# Designing a minibinder for enoyl-CoA hydratase

The target is a bacterial enoyl-CoA hydratase: MGSGIAAHLANVGIPTLLLDIVPRELTKEEEAKGWTLEHKQVRNRLANQALERMKKQKPAPLMAQDNLALIETGNFEDDFHRLADVDWIIEVVVENLDVKRSVFARVDEVRTSGTIVSSNTSGISIAAMEEGRSDDFKKHFLGTHFFNPPRYLKLLEIIPTEHTDPDVVAYMKLRRMRKKRLSPSNKAARCG

The starting minibinder is: MHYIIPWPIWLDEELLGQARVIIPELVRYPDGRYQLHLATYDYDPAEDEYEPTDEEISDEFTL

A model of the two together, with the target as the first chain:
Amino acid sequence: MGSGIAAHLANVGIPTLLLDIVPRELTKEEEAKGWTLEHKQVRNRLANQALERMKKQKPAPLMAQDNLALIETGNFEDDFHRLADVDWIIEVVVENLDVKRSVFARVDEVRTSGTIVSSNTSGISIAAMEEGRSDDFKKHFLGTHFFNPPRYLKLLEIIPTEHTDPDVVAYMKLRRMRKKRLSPSNKAARCG
Amino acid sequence: MHYIIPWPIWLDEELLGQARVIIPELVRYPDGRYQLHLATYDYDPAEDEYEPTDEEISDEFTL
Repeated sequence: MGSGIAAHLANVGIPTLLLDIVPRELTKEEEAKGWTLEHKQVRNRLANQALERMKKQKPAPLMAQDNLALIETGNFEDDFHRLADVDWIIEVVVENLDVKRSVFARVDEVRTSGTIVSSNTSGISIAAMEEGRSDDFKKHFLGTHFFNPPRYLKLLEIIPTEHTDPDVVAYMKLRRMRKKRLSPSNKAARCG
Repeated sequence: MHYIIPWPIWLDEELLGQARVIIPELVRYPDGRYQLHLATYDYDPAEDEYEPTDEEISDEFTL
């Protein structure tokens, strides 16, 4: 499921940064290679595994193999600062309110004003996730629930809060995201 | 209130070439009712983007 969102974004031409947590333990395979917890291949294992599942999943989430070029992996320790450079941040971490609130507190500290932030949850209050965040965060925060599998169902559930700017809702419904940045295309990050 | 919409819409070149577009939106209210709304958007050439309208011509499509 989570890798399906990154593939869906890539399929529509949106460069996507796919972030996940840094593992705390080596696998047997990594130990056999002599790798440590500080090796980049270890630190990015979870994001890279999501990418590998994307390549092997049936039915295929990517419309074309070349769309992989639009997806870059990273992790919450080494790459979180890069969220300042994206137009849309999509949270897909575990369904735990405290974990989500912790992630959003960090997002609020690093994001550029005006960056859209959303959660891909159907079971946790969107309003509860934004408690304690800045006014600018709340104006740009909403739920965005993709229907599985995103490539084929092509539906998006948009869940505003009482604080979500109506212009952000309208933007998500129709507008292209390219106008928010100077890059050649809009960029997104999938966190989780 | 939840909105369930087709996404992504901007890749439909035939649709986005028009001065005005109409997008079906399924609105889900907190009490569980659903309404089909035909949302109208006008192209703004100065901004190169579509903007929602205040047009009420089609607000009567309630299920």

All structures and outcomes here are computed predictions, untested by experiment.

## Design 1

The starting binder has no reliable pose, so its contacts are unknown. What happens when it receives H2->M, L11->S, E25->P and E49->Q?

Predicted affinity decreases, and the pose stays uncertain. Proline may disturb the second strand, but no contacts are available to explain the result.

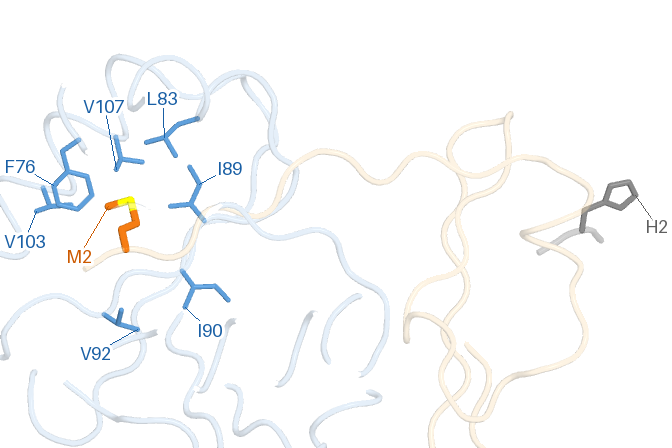
H2->M, with the old binder laid onto the new pose, shows the old side chain in gray, the new in orange and target residues including F76, I89 and V92 in blue. Each close-up shows one of several predicted models, with close polar atoms joined by dashes; some don't hold up in repeat predictions, and the text doesn't count them.

## Design 2

How does the same unplaced binder fare with Y3->W in its first strand, I9->F in a loop and E49->K in its fourth strand?

Predicted affinity is about the same, so the start remains the running best. W3 bonds backbone to backbone with the target's I158 and rests on P160 and K173. F9 grazes the target's K173 and L174, and K49 pairs with its D167, yet these contacts bring no clear gain.

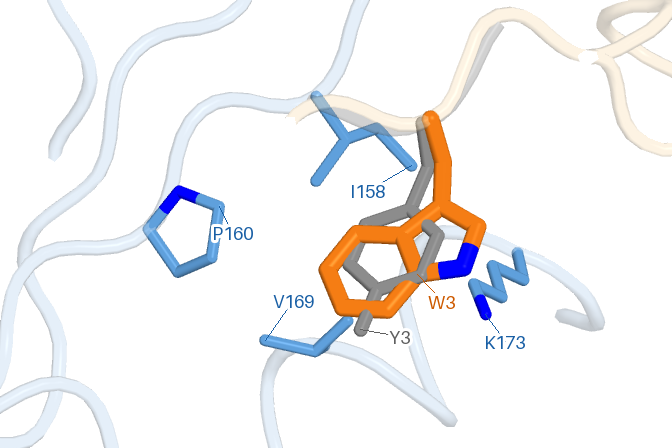
Y3->W is shown with target residues I158, P160, V169 and K173.

## Design 3

What does L11->S do alone, at a binder loop position with no established contacts?

It is predicted to improve binding and becomes the running best. The binder now has a defined pose, its first strand pairing with the target's L156 and I158. S11 only brushes the target's R175, so a small polar residue may help by favoring a suitable loop shape. The other replacements in design 1 apparently masked this benefit.

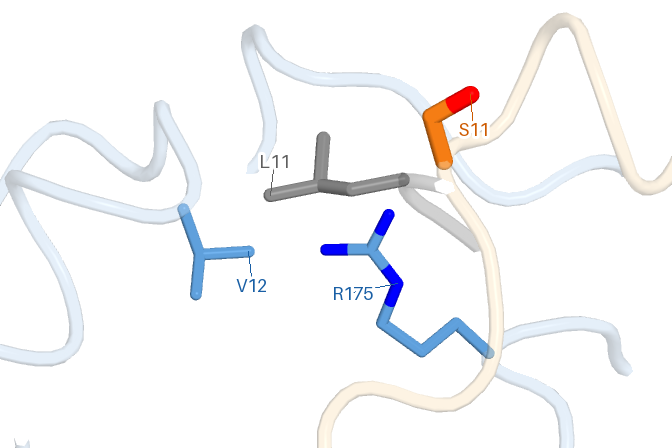
L11->S is shown with target residues V12 and R175.

## Design 4

Binder H2 hydrogen-bonds to the target's E157 and packs against I159, while binder E25 forms a salt bridge with the target's K173. What follows from H2->R and E25->F?

Predicted affinity is lower, and the pose becomes unreliable. Phenylalanine cannot make the salt bridge, and arginine may fit poorly in place of histidine's ring; either could be responsible.

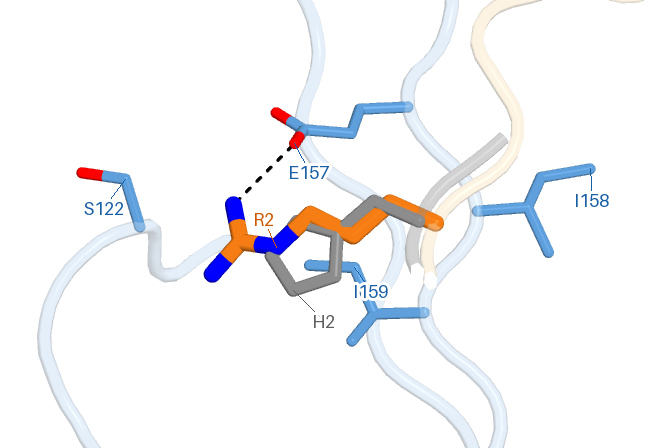
H2->R is shown with target residues S122, E157, I158 and I159.

## Design 5

Binder I5 makes a backbone hydrogen bond to the target's L156 and packs against I158 and K173. How does I5->V compare?

Predicted affinity hardly changes, and the replacement is not kept. V5 loses the packing but retains the bond, while binder L15 gains contact with the target's R176. Both residues are beta-branched and suit strands, which probably explains the tolerance.

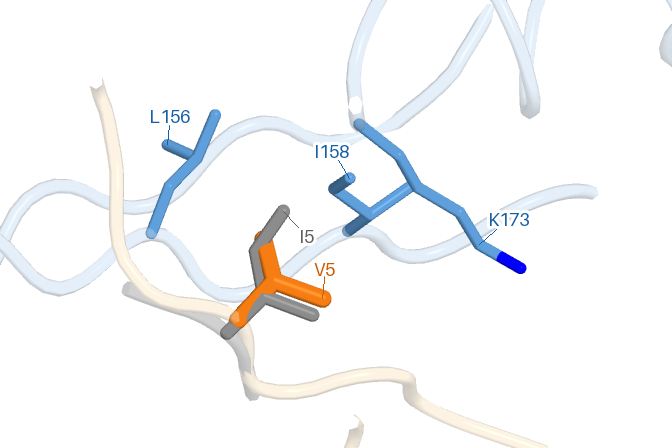
I5->V is shown with target residues L156, I158 and K173.

## Design 6

Binder W7 nestles among the target's H8, L9, W88, F146, L156 and R175. Binder P8 touches the target's V12, V21 grazes L174, and H2 bonds to E157. What is the effect of H2->W, W7->Q, P8->H and V21->M?

Predicted affinity decreases sharply, and no dependable pose remains. Putting polar glutamine into a largely hydrophobic pocket is the likeliest cause, though the other replacements may contribute.

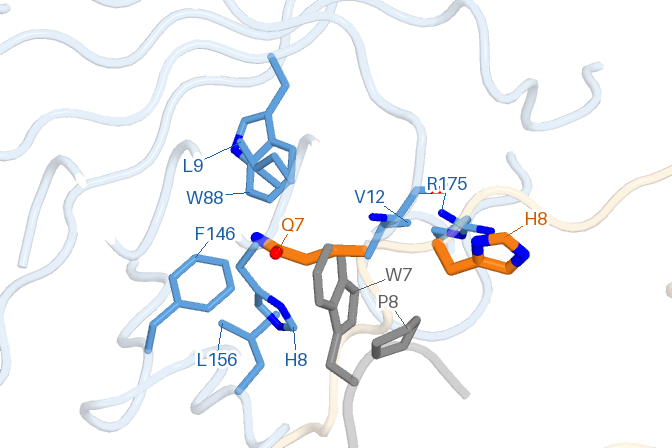
W7->Q and P8->H, laid onto the earlier pose, are shown with target residues including V12, W88 and F146.

## Design 7

Binder I4 packs against the target's F147 and E157, I5 pairs with L156, and D12 and E49 form salt bridges with the target's R175 and R178. What about I4->H, I5->V, D12->Y and E49->Q?

The set is predicted to impair binding and leaves the pose uncertain. Since valine is tolerated alone, suspicion falls on the lost negative charges or the more polar residue beside the target's F147.

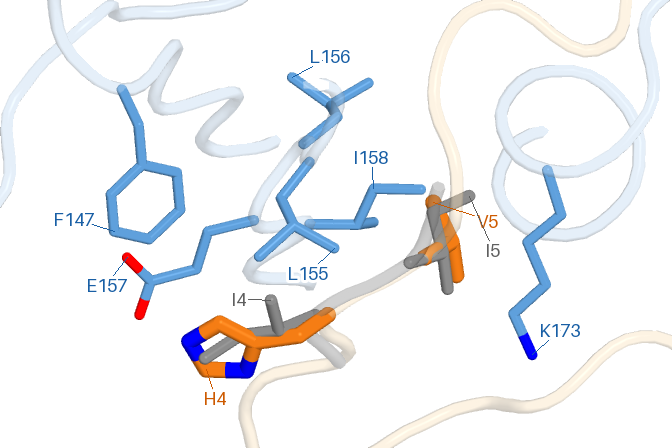
I5->V and I4->H are shown with target residues including F147, L156 and E157.

## Design 8

Binder I9 grazes the target's K173, W10's backbone bonds to R175, E49 pairs with R178 and Y50 rests on L174. Where do I9->M, W10->Y, E49->Q and Y50->Q lead?

Predicted affinity is lower, with no trustworthy pose. The glutamines remove a charge and a hydrophobic surface, which plausibly weakens the hold of the binder's fourth strand.

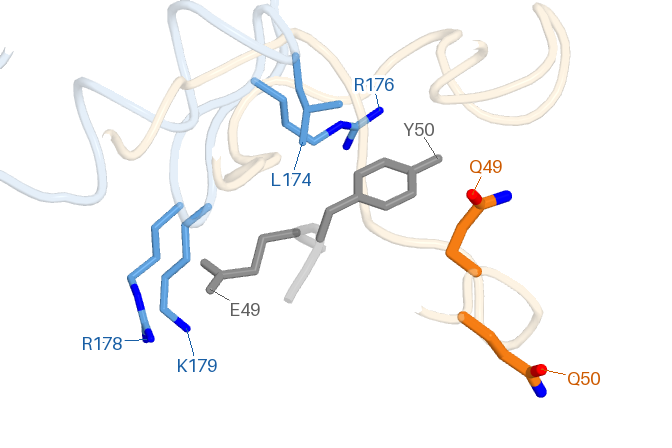
E49->Q and Y50->Q, laid onto the earlier pose, are shown with target residues L174, R176, R178 and K179.

## Design 9

Binder I5 lies against the target's L156, I158 and K173, I9 skims K173, and D54 has no lasting contact. What comes of I5->V, I9->S and D54->G?

Predicted affinity stays about level, leaving design 3 the running best. V5 keeps only its backbone bond, S9 bonds to the backbone of the target's K173, and G54 stays clear. The new bond may simply offset lost packing.

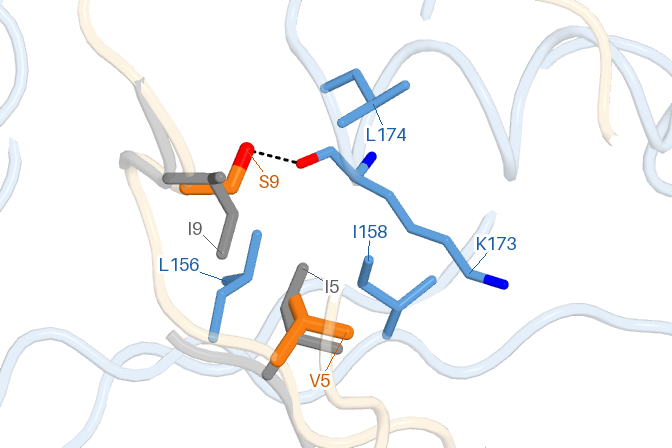
I5->V and I9->S are shown with target residues L156, I158, K173 and L174.

## Design 10

Binder I5 and I9 both touch the target's K173, Y50 packs against L174, and E14 has no stable partner. What if I5->V and I9->S come with E14->D and Y50->L?

Predicted affinity increases, and all four carry forward in the new running best. V5 packs against the target's K173, and S9 bonds to the R175 backbone through both backbone and side chain. L50 only grazes the target's L174, and D14 stays free. Binder I4, W7 and P8 gain packing on the target's L155, I14 and R175, respectively, while binder I23 and E49 lose some. The loop may be seating better, though no single replacement can be credited.

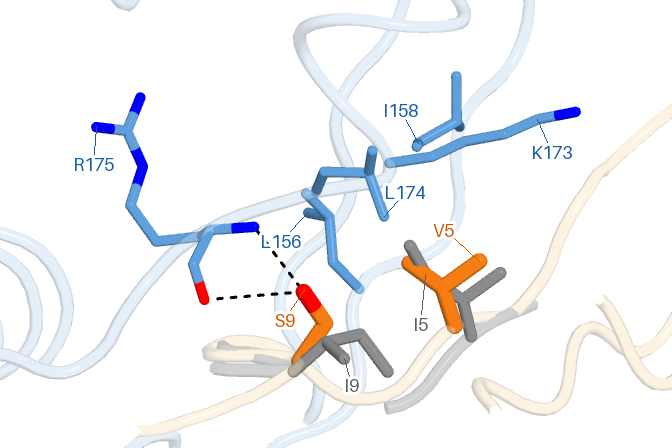
I5->V and I9->S are shown with target residues including L156, K173 and R175.

## Design 11

Binder I4 packs against the target's F147, L155 and E157, P8 meets V12, R175 and M177, and D48 forms salt bridges with R176 and R178. How do I4->L, P8->Q and D48->W play out?

Predicted affinity is much lower, and the pose is no longer reliable. Losing proline's rigidity or aspartate's charge seems more disruptive than exchanging isoleucine for leucine.

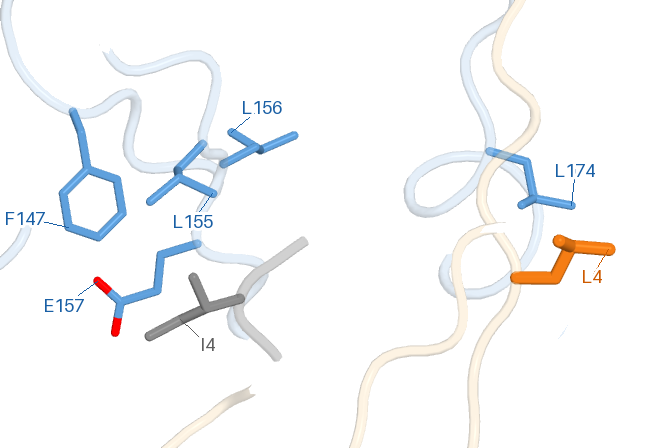
I4->L, laid onto the earlier pose, is shown with target residues including F147, L155 and E157.

## Design 12

Binder W7 fills the pocket that includes the target's I14, W88 and F146, and binder D12 pairs with the target's R176. What do W7->F and D12->L do?

They are predicted to impair binding. F7 keeps most pocket contacts but misses the target's I14, and L12 touches R176 without a salt bridge. Binder P8 and W10 lose contacts with the target's R175, and D48 loses its bridge to R178. The smaller ring, the missing charge or both may loosen the loop.

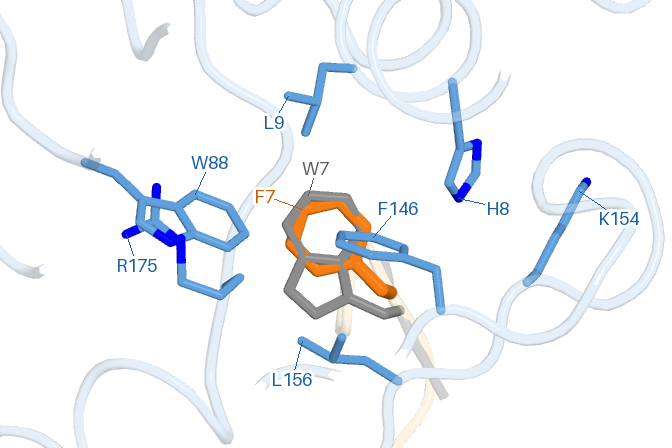
W7->F is shown with target residues including H8, L9, W88 and F146.

## Design 13

Neither L15 in a binder loop nor I57 in the fourth strand touches the target consistently. Do L15->V and I57->V matter?

Predicted affinity is higher, making this the running best. Neither valine makes a steady contact, but binder D48 gains a backbone hydrogen bond to the target's R176. The benefit is presumably indirect.

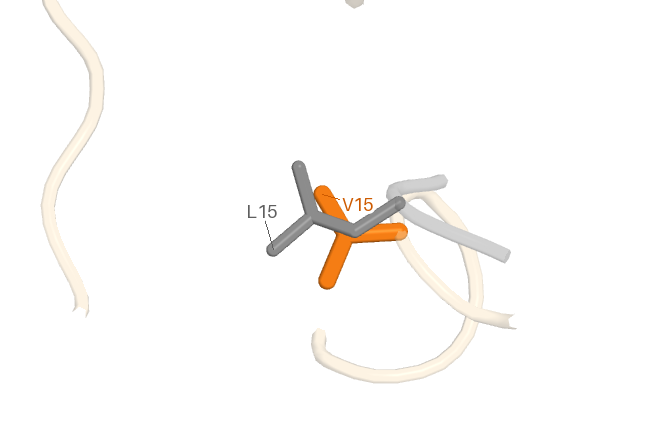
L15->V is shown with no target residue close enough to draw.

## Design 14

Binder I4 rests on the target's F147, L155 and E157, D12 engages R176 and the K179 backbone, and E25 pairs with K173. What results from I4->L, D12->K and E25->G?

Predicted affinity decreases. L4 keeps the same partners, but K12 barely reaches the target's R176, G25 loses contact, and binder D48 loses its new backbone bond. Removing acids and adding lysine beside a positively charged target loop probably accounts for the loss.

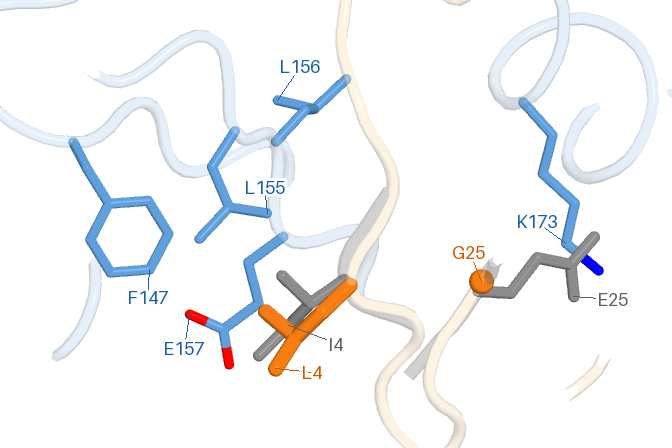
I4->L and E25->G are shown with target residues including F147, L155 and K173.

## Design 15

Binder A19 and E60, in loops, and D54, in the fourth strand, all lack lasting target contacts. What is the effect of A19->D, D54->G and E60->L?

The trio is predicted to improve binding and becomes the running best. The new residues make no steady contacts either, so the interface does not explain the gain.

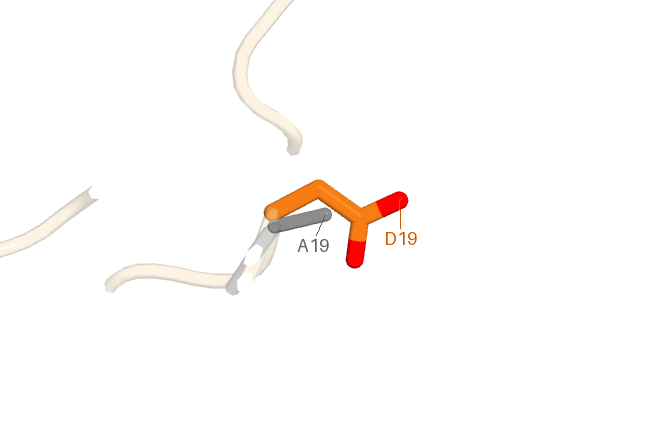
A19->D is shown with no target residue close enough to draw.

## Design 16

Binder P6 skims the target's K154, L155 and K173, S9 bonds to the R175 backbone, and D48 holds R176 by a salt bridge and a backbone bond. What happens with P6->M, S9->N and D48->H?

Predicted affinity decreases steeply. M6 brushes the target's K154 and L155, N9 bonds to the K173 and R175 backbones, and H48 merely grazes R178. Binder I4 loses the target's F147, and binder E13 loses a salt bridge with K179. The missing acid and proline are plausible causes, though neither is tested alone.

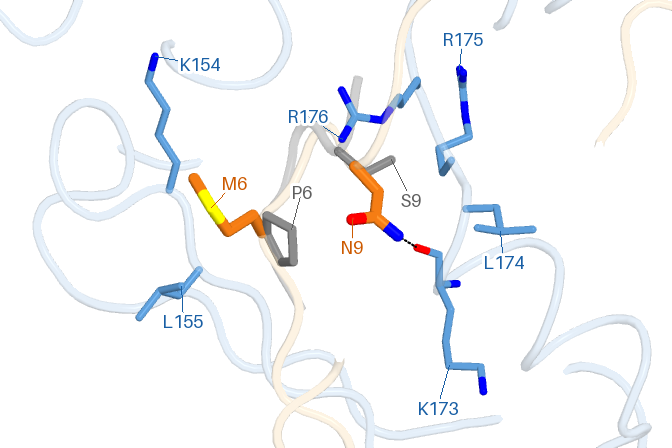
S9->N and P6->M are shown with target residues including K154, K173 and R175.

## What this target wants from a binder

Design 15 is the overall best, with a confidently modelled interface and much higher predicted affinity than the start: MHYIVPWPSWSDEDVLGQDRVIIPELVRYPDGRYQLHLATYDYDPAEDELEPTGEEVSDLFTL

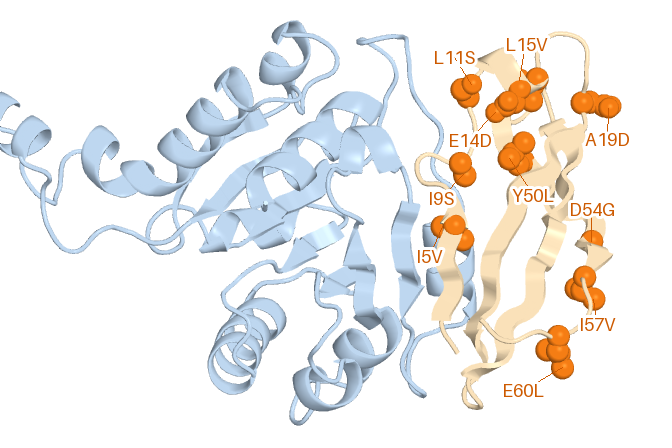
The final complex shows the target in pale blue, the binder in pale orange and side chains that differ from the start as orange spheres.

The predictions favor a first strand that pairs with the target's L156 and I158 through binder V5 and Y3. Alongside, binder H2 bonds to the target's E157, and an aliphatic residue at position 4 covers F147 and L155. Binder W7 supplies a large aromatic ring for the pocket around the target's W88 and F146, with P8 packed next to it. Serines at binder positions 9 and 11 suit the loop that follows the target's R175 to M177, while binder Y41 and L50 give its L174 hydrophobic cover.

The predictions also favor acids facing the target's basic loop: binder E25 for K173, D12 and D48 for R176, and E13 for K179. They argue against removing the acids at 12, 25 and 48, shrinking W7, or replacing P6 or P8, although each warning comes from designs with several replacements at once.